Designing a minibinder against a phage tail assembly protein

The target is a phage tail assembly protein from Mycobacteroides chelonae, or possibly one domain of it: MSNVFTLDSYREEVEREFAPFKLQITEDVTLTLRNLIRIPETKRKKAFSLIEELQDVKASDSRDISDNGDSLDLAAAIGLQLIPLVADNETVANQLVEAIRDDVPLIMKVLEGWMEATQVGEATSSEG

The starting binder has 63 residues: MSPETRKEYLEKIAKLKKKIPKQAKALADSIKKYGPNSPRSMILKPNYLLSKTLLDFYQYAVN

Predicted complex (target, then binder):
């Protein structure tokens, strides 16, 4: 019996455990935003710094969009900087950034998608 | 991992465990008052999710 394991099969196992977020940008182009655990340390440090900046953004308790407009613009700007850091392909990531940079709700939806897709499970045992 | 780094991560874990319940309540209140797509909710939801993601990372790193 030959016990030859491939690096690609191990990568697939890790990707299943630490699932990425995949976003089809065009008919032929898909961007992968990685789980933070799988990002190289230098990029992860930059991402953490941006996350801290984002978490310092204040949200006023108000229905009026003008009371939170600057804060939301700031959050979106920080989110645009996060995308290339967590992406598997910087060129495709910049393509996404250019496509969405003027659409704040869309920027925030992409960030939410990334965060939700890469969330570690709530329970240590799955199957109930 | 160095003892200094482990101590730093444990402190971040403790802070996040206190912060996350407050963020969850603030987000739930904002969704109820203004809706999930309001500007306030769009700021609060990523911050809540990011705190949970950071907690998972630090817990993984120290264990």
């Amino acid at each position: 019996m030959s016990n030859v394991f491939t690096l690609d099969s191990y990568r697939e196992e890790v990707e299943r455990e630490f699932a990425p977020f995949k976003l089809q940008i065009t008919e032929d182009v898909t961007l992968t935003l990685r789980n933070l655990i799988r990002i190289p340390e230098t990029k992860r440090k930059k991402a953490f710094s941006l996350i801290e900046e984002l978490q310092d953004v204040k949200a006023s308790d108000s229905r009026d969009i003008s009371d939170n407009g600057d804060s939301l613009d700031l959050a979106a700007a920080i989110g645009l900087q996060l995308i290339p850091l967590v992406a598997d392909n910087e060129t495709v990531a910049n393509q996404l950034v250019e496509a969405i940079r003027d659409d704040v709700p869309l920027i925030m939806k992409v960030l939410e998608g990334w965060m939700e897709a890469t969330q570690v499970g709530e329970a240590t045992s799955s199957e109930g | 991992m160095s003892p200094e780094t482990r101590k730093e991560y444990l402190e971040k874990i403790a802070k996040l465990k206190k912060k996350i319940p407050k963020q969850a309540k603030a987000l739930a209140d904002s969704i109820k008052k203004y809706g999930p797509n309001s500007p306030r909710s769009m700021i609060l939801k990523p911050n809540y999710l990011l705190s949970k993601t950071l907690l998972d990372f630090y817990q993984y790193a120290v264990n």

The site on the target is largely helical. It offers hydrophobic side chains such as Leu36, Phe48, Ile51, Leu72 and Met115, the polar Gln55, the acidic Glu112 and Glu116, and a loop containing Asp61. The binder meets it mainly through its second helix. Every structure and binding effect described here is predicted by computation, not measured. Each mutant is compared with the parent sequence, meaning the best design up to that point.

The first mutant combines K45R and L50I and is predicted to be highly advantageous. The binder's Arg45 keeps the lysine's salt bridges to the target's Glu112 and Glu116. Ile50, like the leucine, lies against the target's Ile51, Trp114 and Met115, but touches Gln55 instead of Leu54. These modest differences do not explain so large a gain, and neither replacement can be credited alone. Both enter the parent sequence.

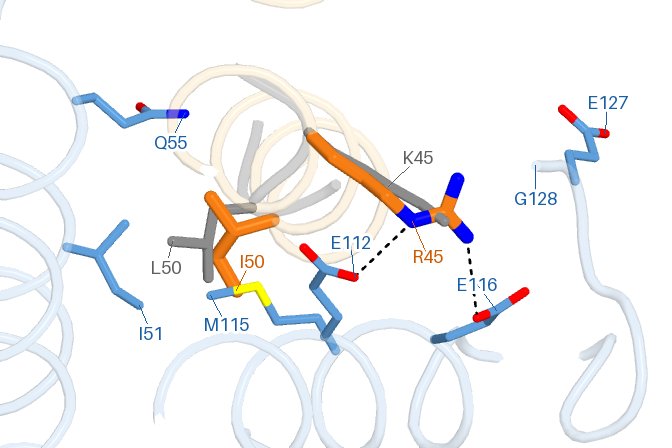
K45R and L50I near the target's Ile51, Gln55, Glu112, Met115 and Glu116, with old side chains gray, new ones orange and target residues blue. Each close-up shows one of several predicted models, with close polar atoms joined by dashes; some don't hold up in repeat predictions, and the text doesn't count them.

Y60N is predicted to be harmless. The binder's tyrosine rests on the target's Phe18 and Ile37, while the smaller asparagine reaches only Phe18. An aromatic ring seems dispensable here, but with nothing gained, Tyr60 stays.

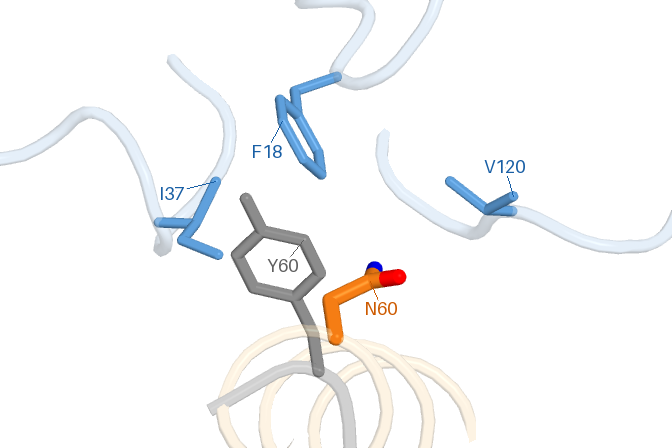
Y60N with the target's Phe18, Ile37 and Val120.

N47K is predicted to be severely damaging. The binder's Asn47 hydrogen bonds to the backbone of the target's Leu54 and contacts Gln55. With lysine, the binder shifts, and this residue bonds instead to the backbone of the target's Met115 and Thr118. A long, charged side chain probably cannot stand in for the amide at its original site. The replacement is dropped.

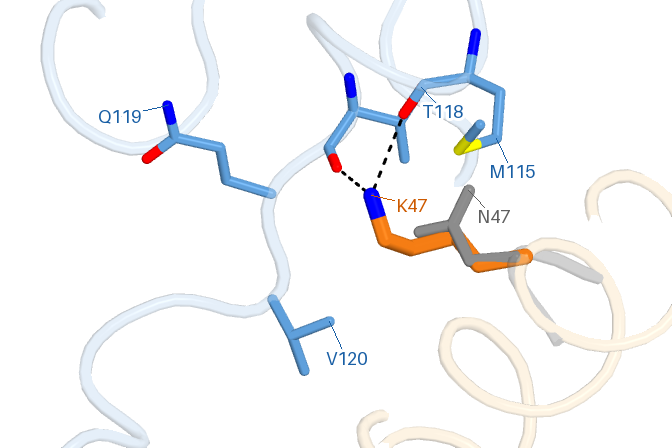
N47K with the target's Met115, Thr118 and Gln119, the old binder overlaid on the new pose.

At the same position, N47Q is predicted to be helpful. Glutamine preserves the asparagine's contacts with the target's Leu54 and Gln55 and adds a hydrogen bond to the backbone of Val57. The likely explanation is that an extra methylene extends the reach of the same neutral amide. Gln47 joins the parent sequence.

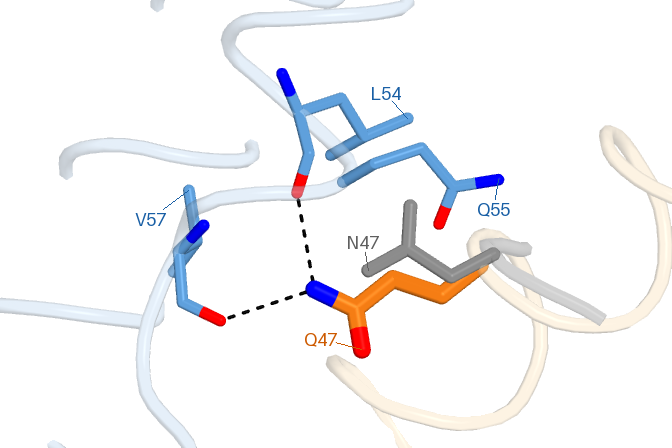
N47Q with the target's Leu54, Gln55 and Val57.

The replacement L54Q is predicted to be tolerated. The binder's Leu54 nestles against the target's Phe48 and Ile51, and glutamine retains only Ile51. Trading hydrophobic contact for a polar group costs less than one might expect, though it brings no benefit, so leucine remains.

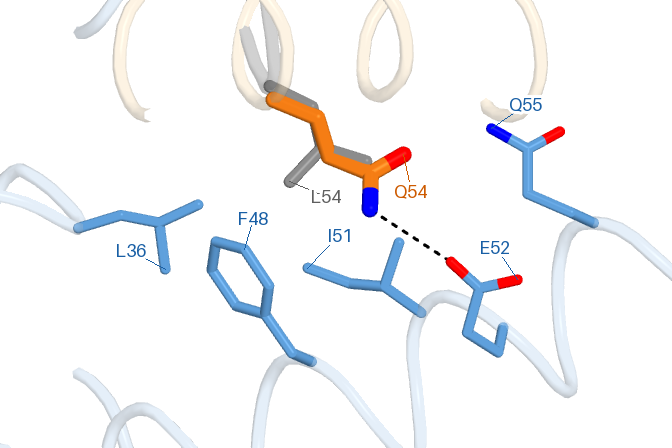
L54Q with the target's Leu36, Phe48 and Ile51.

M42E is predicted to be harmful and is not kept. The binder's methionine lies across the target's Leu72 and Pro105. Glutamate still touches Leu72, but loses Pro105 and brings a negative charge close to the target's Glu112. Repulsion between the carboxylates is a plausible cause.

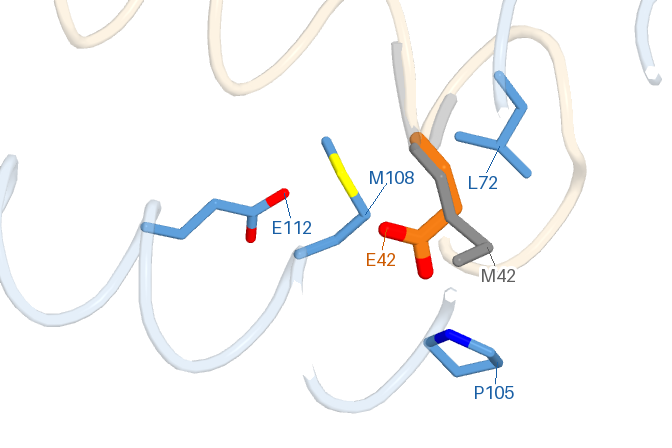
M42E with the target's Leu72, Pro105 and Glu112.

For T53N, the change is predicted to be advantageous. The binder's threonine touches the target's Leu36 and hydrogen bonds to the backbone of Met115. Asparagine does the same, while also packing against Met115 and hydrogen bonding to Thr118. A compact amide, able to both donate and accept hydrogen bonds, appears to suit this partly polar spot. Asn53 is carried forward.

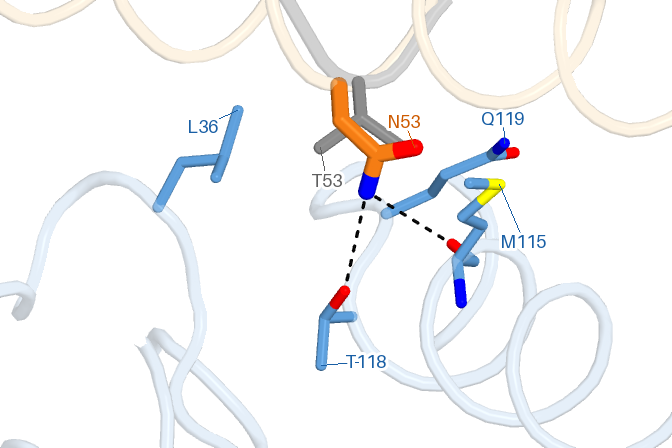
T53N with the target's Leu36, Met115 and Thr118.

Shortening a side chain with I43V is predicted to be harmless. The binder's Ile43 sits among the target's Val57, Ala59, Asn68, Ser71 and Leu72, and valine misses only Asn68. Either branched hydrophobic residue seems to fill the space adequately. The parent sequence keeps isoleucine.

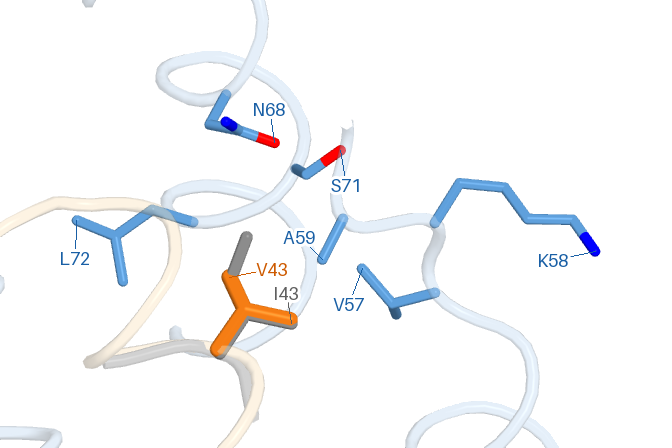
I43V with the target's Val57, Ala59, Asn68, Ser71 and Leu72.

In the binder's first helix, Q23Y is predicted to be tolerated. Gln23 hydrogen bonds to the target's Gln55, which tyrosine only grazes. The binder's Gln47 and Ser51 also lose their hydrogen bonds to Gln55, so this network may matter less than it appears to. Gln23 is retained.

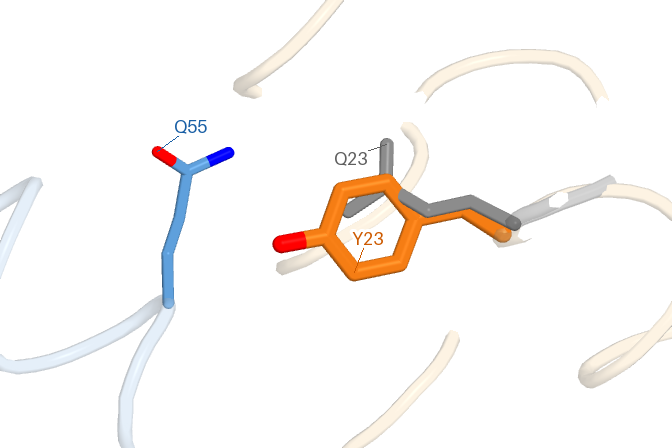
Q23Y with the target's Gln55.

S51T is predicted to be neutral. Serine and threonine at this binder position both offer a hydroxyl to the target's Gln55, and the added methyl group finds no new partner. Serine stays.

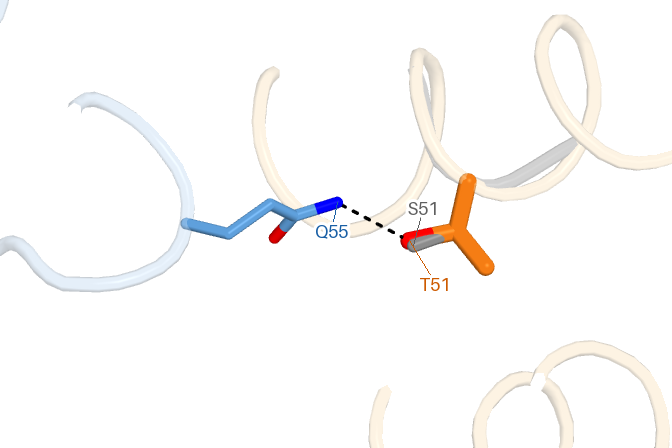
S51T with the target's Gln55.

K33A is predicted to be harmless. The binder's Lys33 forms a salt bridge with the target's Asp61, whereas alanine merely brushes Arg63. Ion pairs at a protein surface compete with water and often contribute little, which may be the case here. The parent sequence is unchanged.

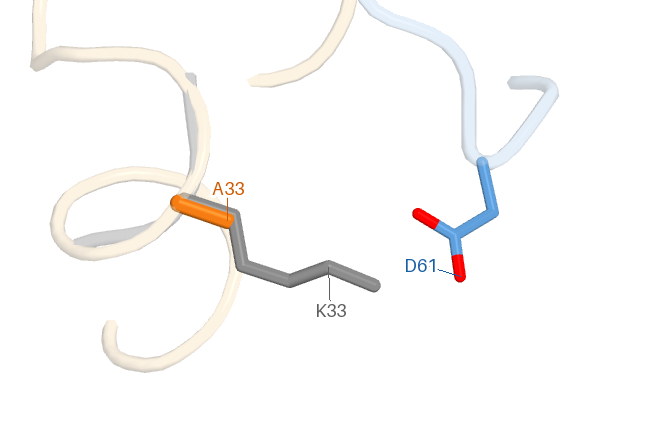
K33A with the target's Asp61.

The pair M42I and D56Y is predicted to be tolerated. The binder's Ile42 keeps contact with the target's Leu72 and exchanges Pro105 for Met108. Tyr56 gives up the aspartate's hydrogen bond to the backbone of the target's Val120, but still lies against that residue and also reaches Ile37. Nearby, the binder's Asn53 switches its hydrogen bond from the target's Thr118 to Gln119. Gains and losses may cancel, and neither replacement is adopted.

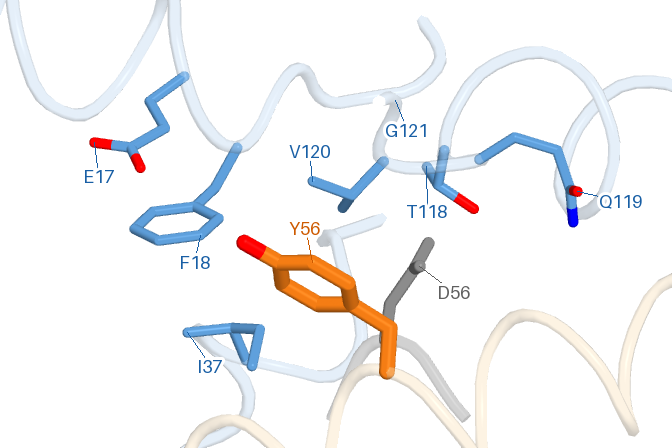
D56Y with the target's Phe18, Ile37, Gln119 and Val120.

R40K is predicted to be neutral. The binder's Arg40 leans on the target's Asp61, and lysine adds a salt bridge to it and a contact with Ser60. These extra interactions bring no clear advantage, so arginine is kept.

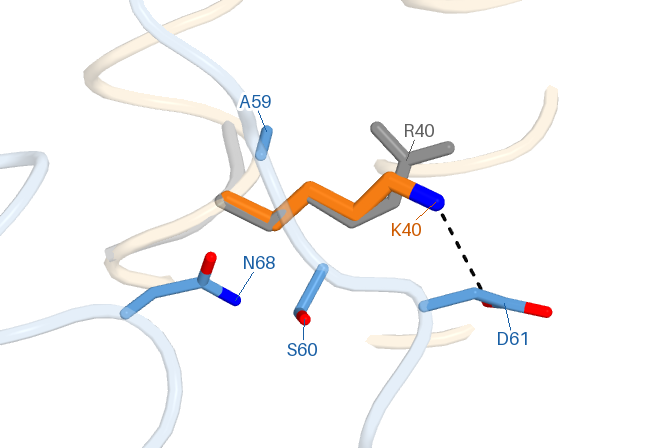
R40K with the target's Ser60 and Asp61.

Removing that charge with R40M is predicted to be harmless. Methionine, like lysine, touches the target's Ser60 as well as Asp61, but cannot form a salt bridge. Binder position 40 therefore seems not to need a positive charge. Arg40 again remains.

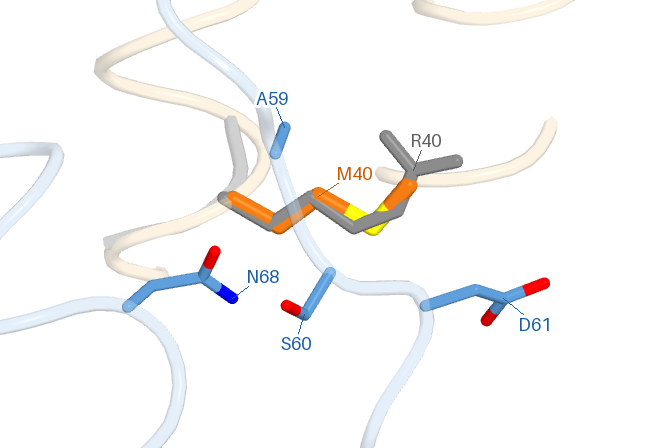
R40M with the target's Ser60 and Asp61.

The mutant N53F is predicted to be very harmful. Phenylalanine contacts the target's Asn35, Leu36 and Thr118, but cannot make the asparagine's hydrogen bonds to Thr118 and the Met115 backbone. The binder's neighboring Leu54 also comes away from the target's Leu36 and Ile51. The ring probably both strands polar partners and disturbs local packing. Asn53 stays.

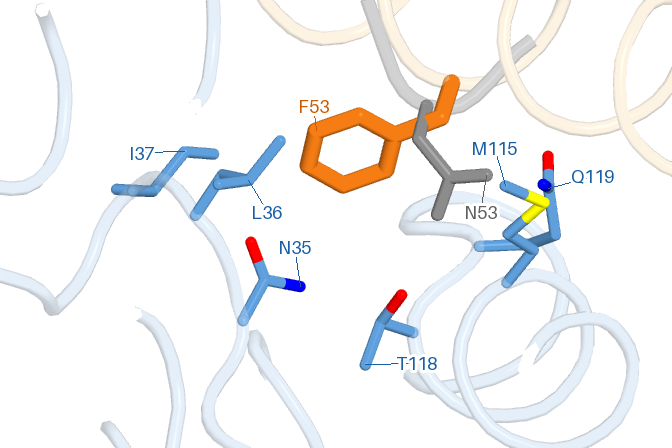
N53F with the target's Asn35, Leu36, Met115 and Thr118.

Together, R40K and M42R are predicted to be tolerated, and the parent sequence stands. The binder's Lys40 again forms a salt bridge with the target's Asp61, while Arg42 touches Leu72 but loses Pro105. Glutamate at position 42 loses that same contact, so the comparison suggests that its negative charge is the real problem, although Lys40 could be masking a cost here.

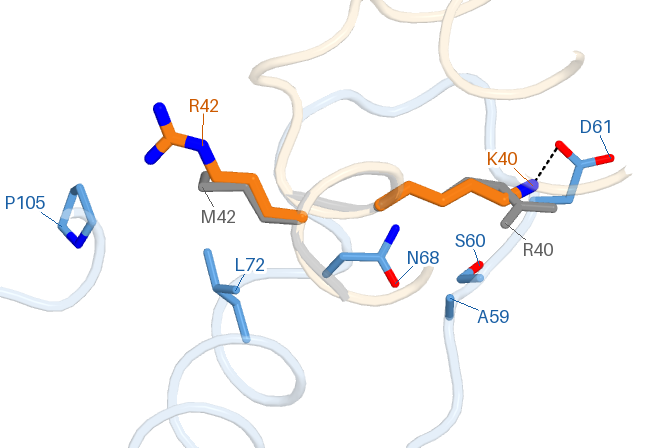
R40K and M42R with the target's Asp61, Leu72 and Pro105.

The best design carries K45R, N47Q, L50I and T53N. It is predicted to be a large improvement on the starting binder, with a confidently modelled interface: MSPETRKEYLEKIAKLKKKIPKQAKALADSIKKYGPNSPRSMILRPQYLISKNLLDFYQYAVN

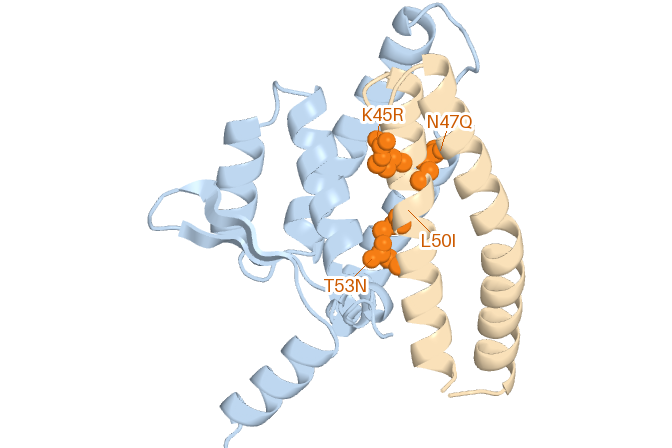
The final complex, with the target pale blue, the binder pale orange and the side chains that differ from the start as orange spheres.

For this target, the predictions favor neutral amides at two sensitive binder positions: glutamine at 47, reaching the target's backbone at Leu54 and Val57, and asparagine at 53, beside the target's Met115 and Thr118. They also favor, as a pair, arginine at 45 facing the target's Glu112 and isoleucine at 50 against its Ile51, Trp114 and Met115. Hydrophobic binder residues complete the modelled interface, with Met42 and Ile43 at the target's Leu72, and Leu54 and the untested Phe57 and Tyr58 at its Phe48.

Binder positions 23, 33, 40, 43, 51, 54, 56 and 60 accept the alternatives tried without clear gain, and salt bridges to the target's Asp61 seem optional. The predictions argue against lysine at binder position 47, a bulky aromatic ring at 53, and a negative charge at 42, close to the target's Glu112.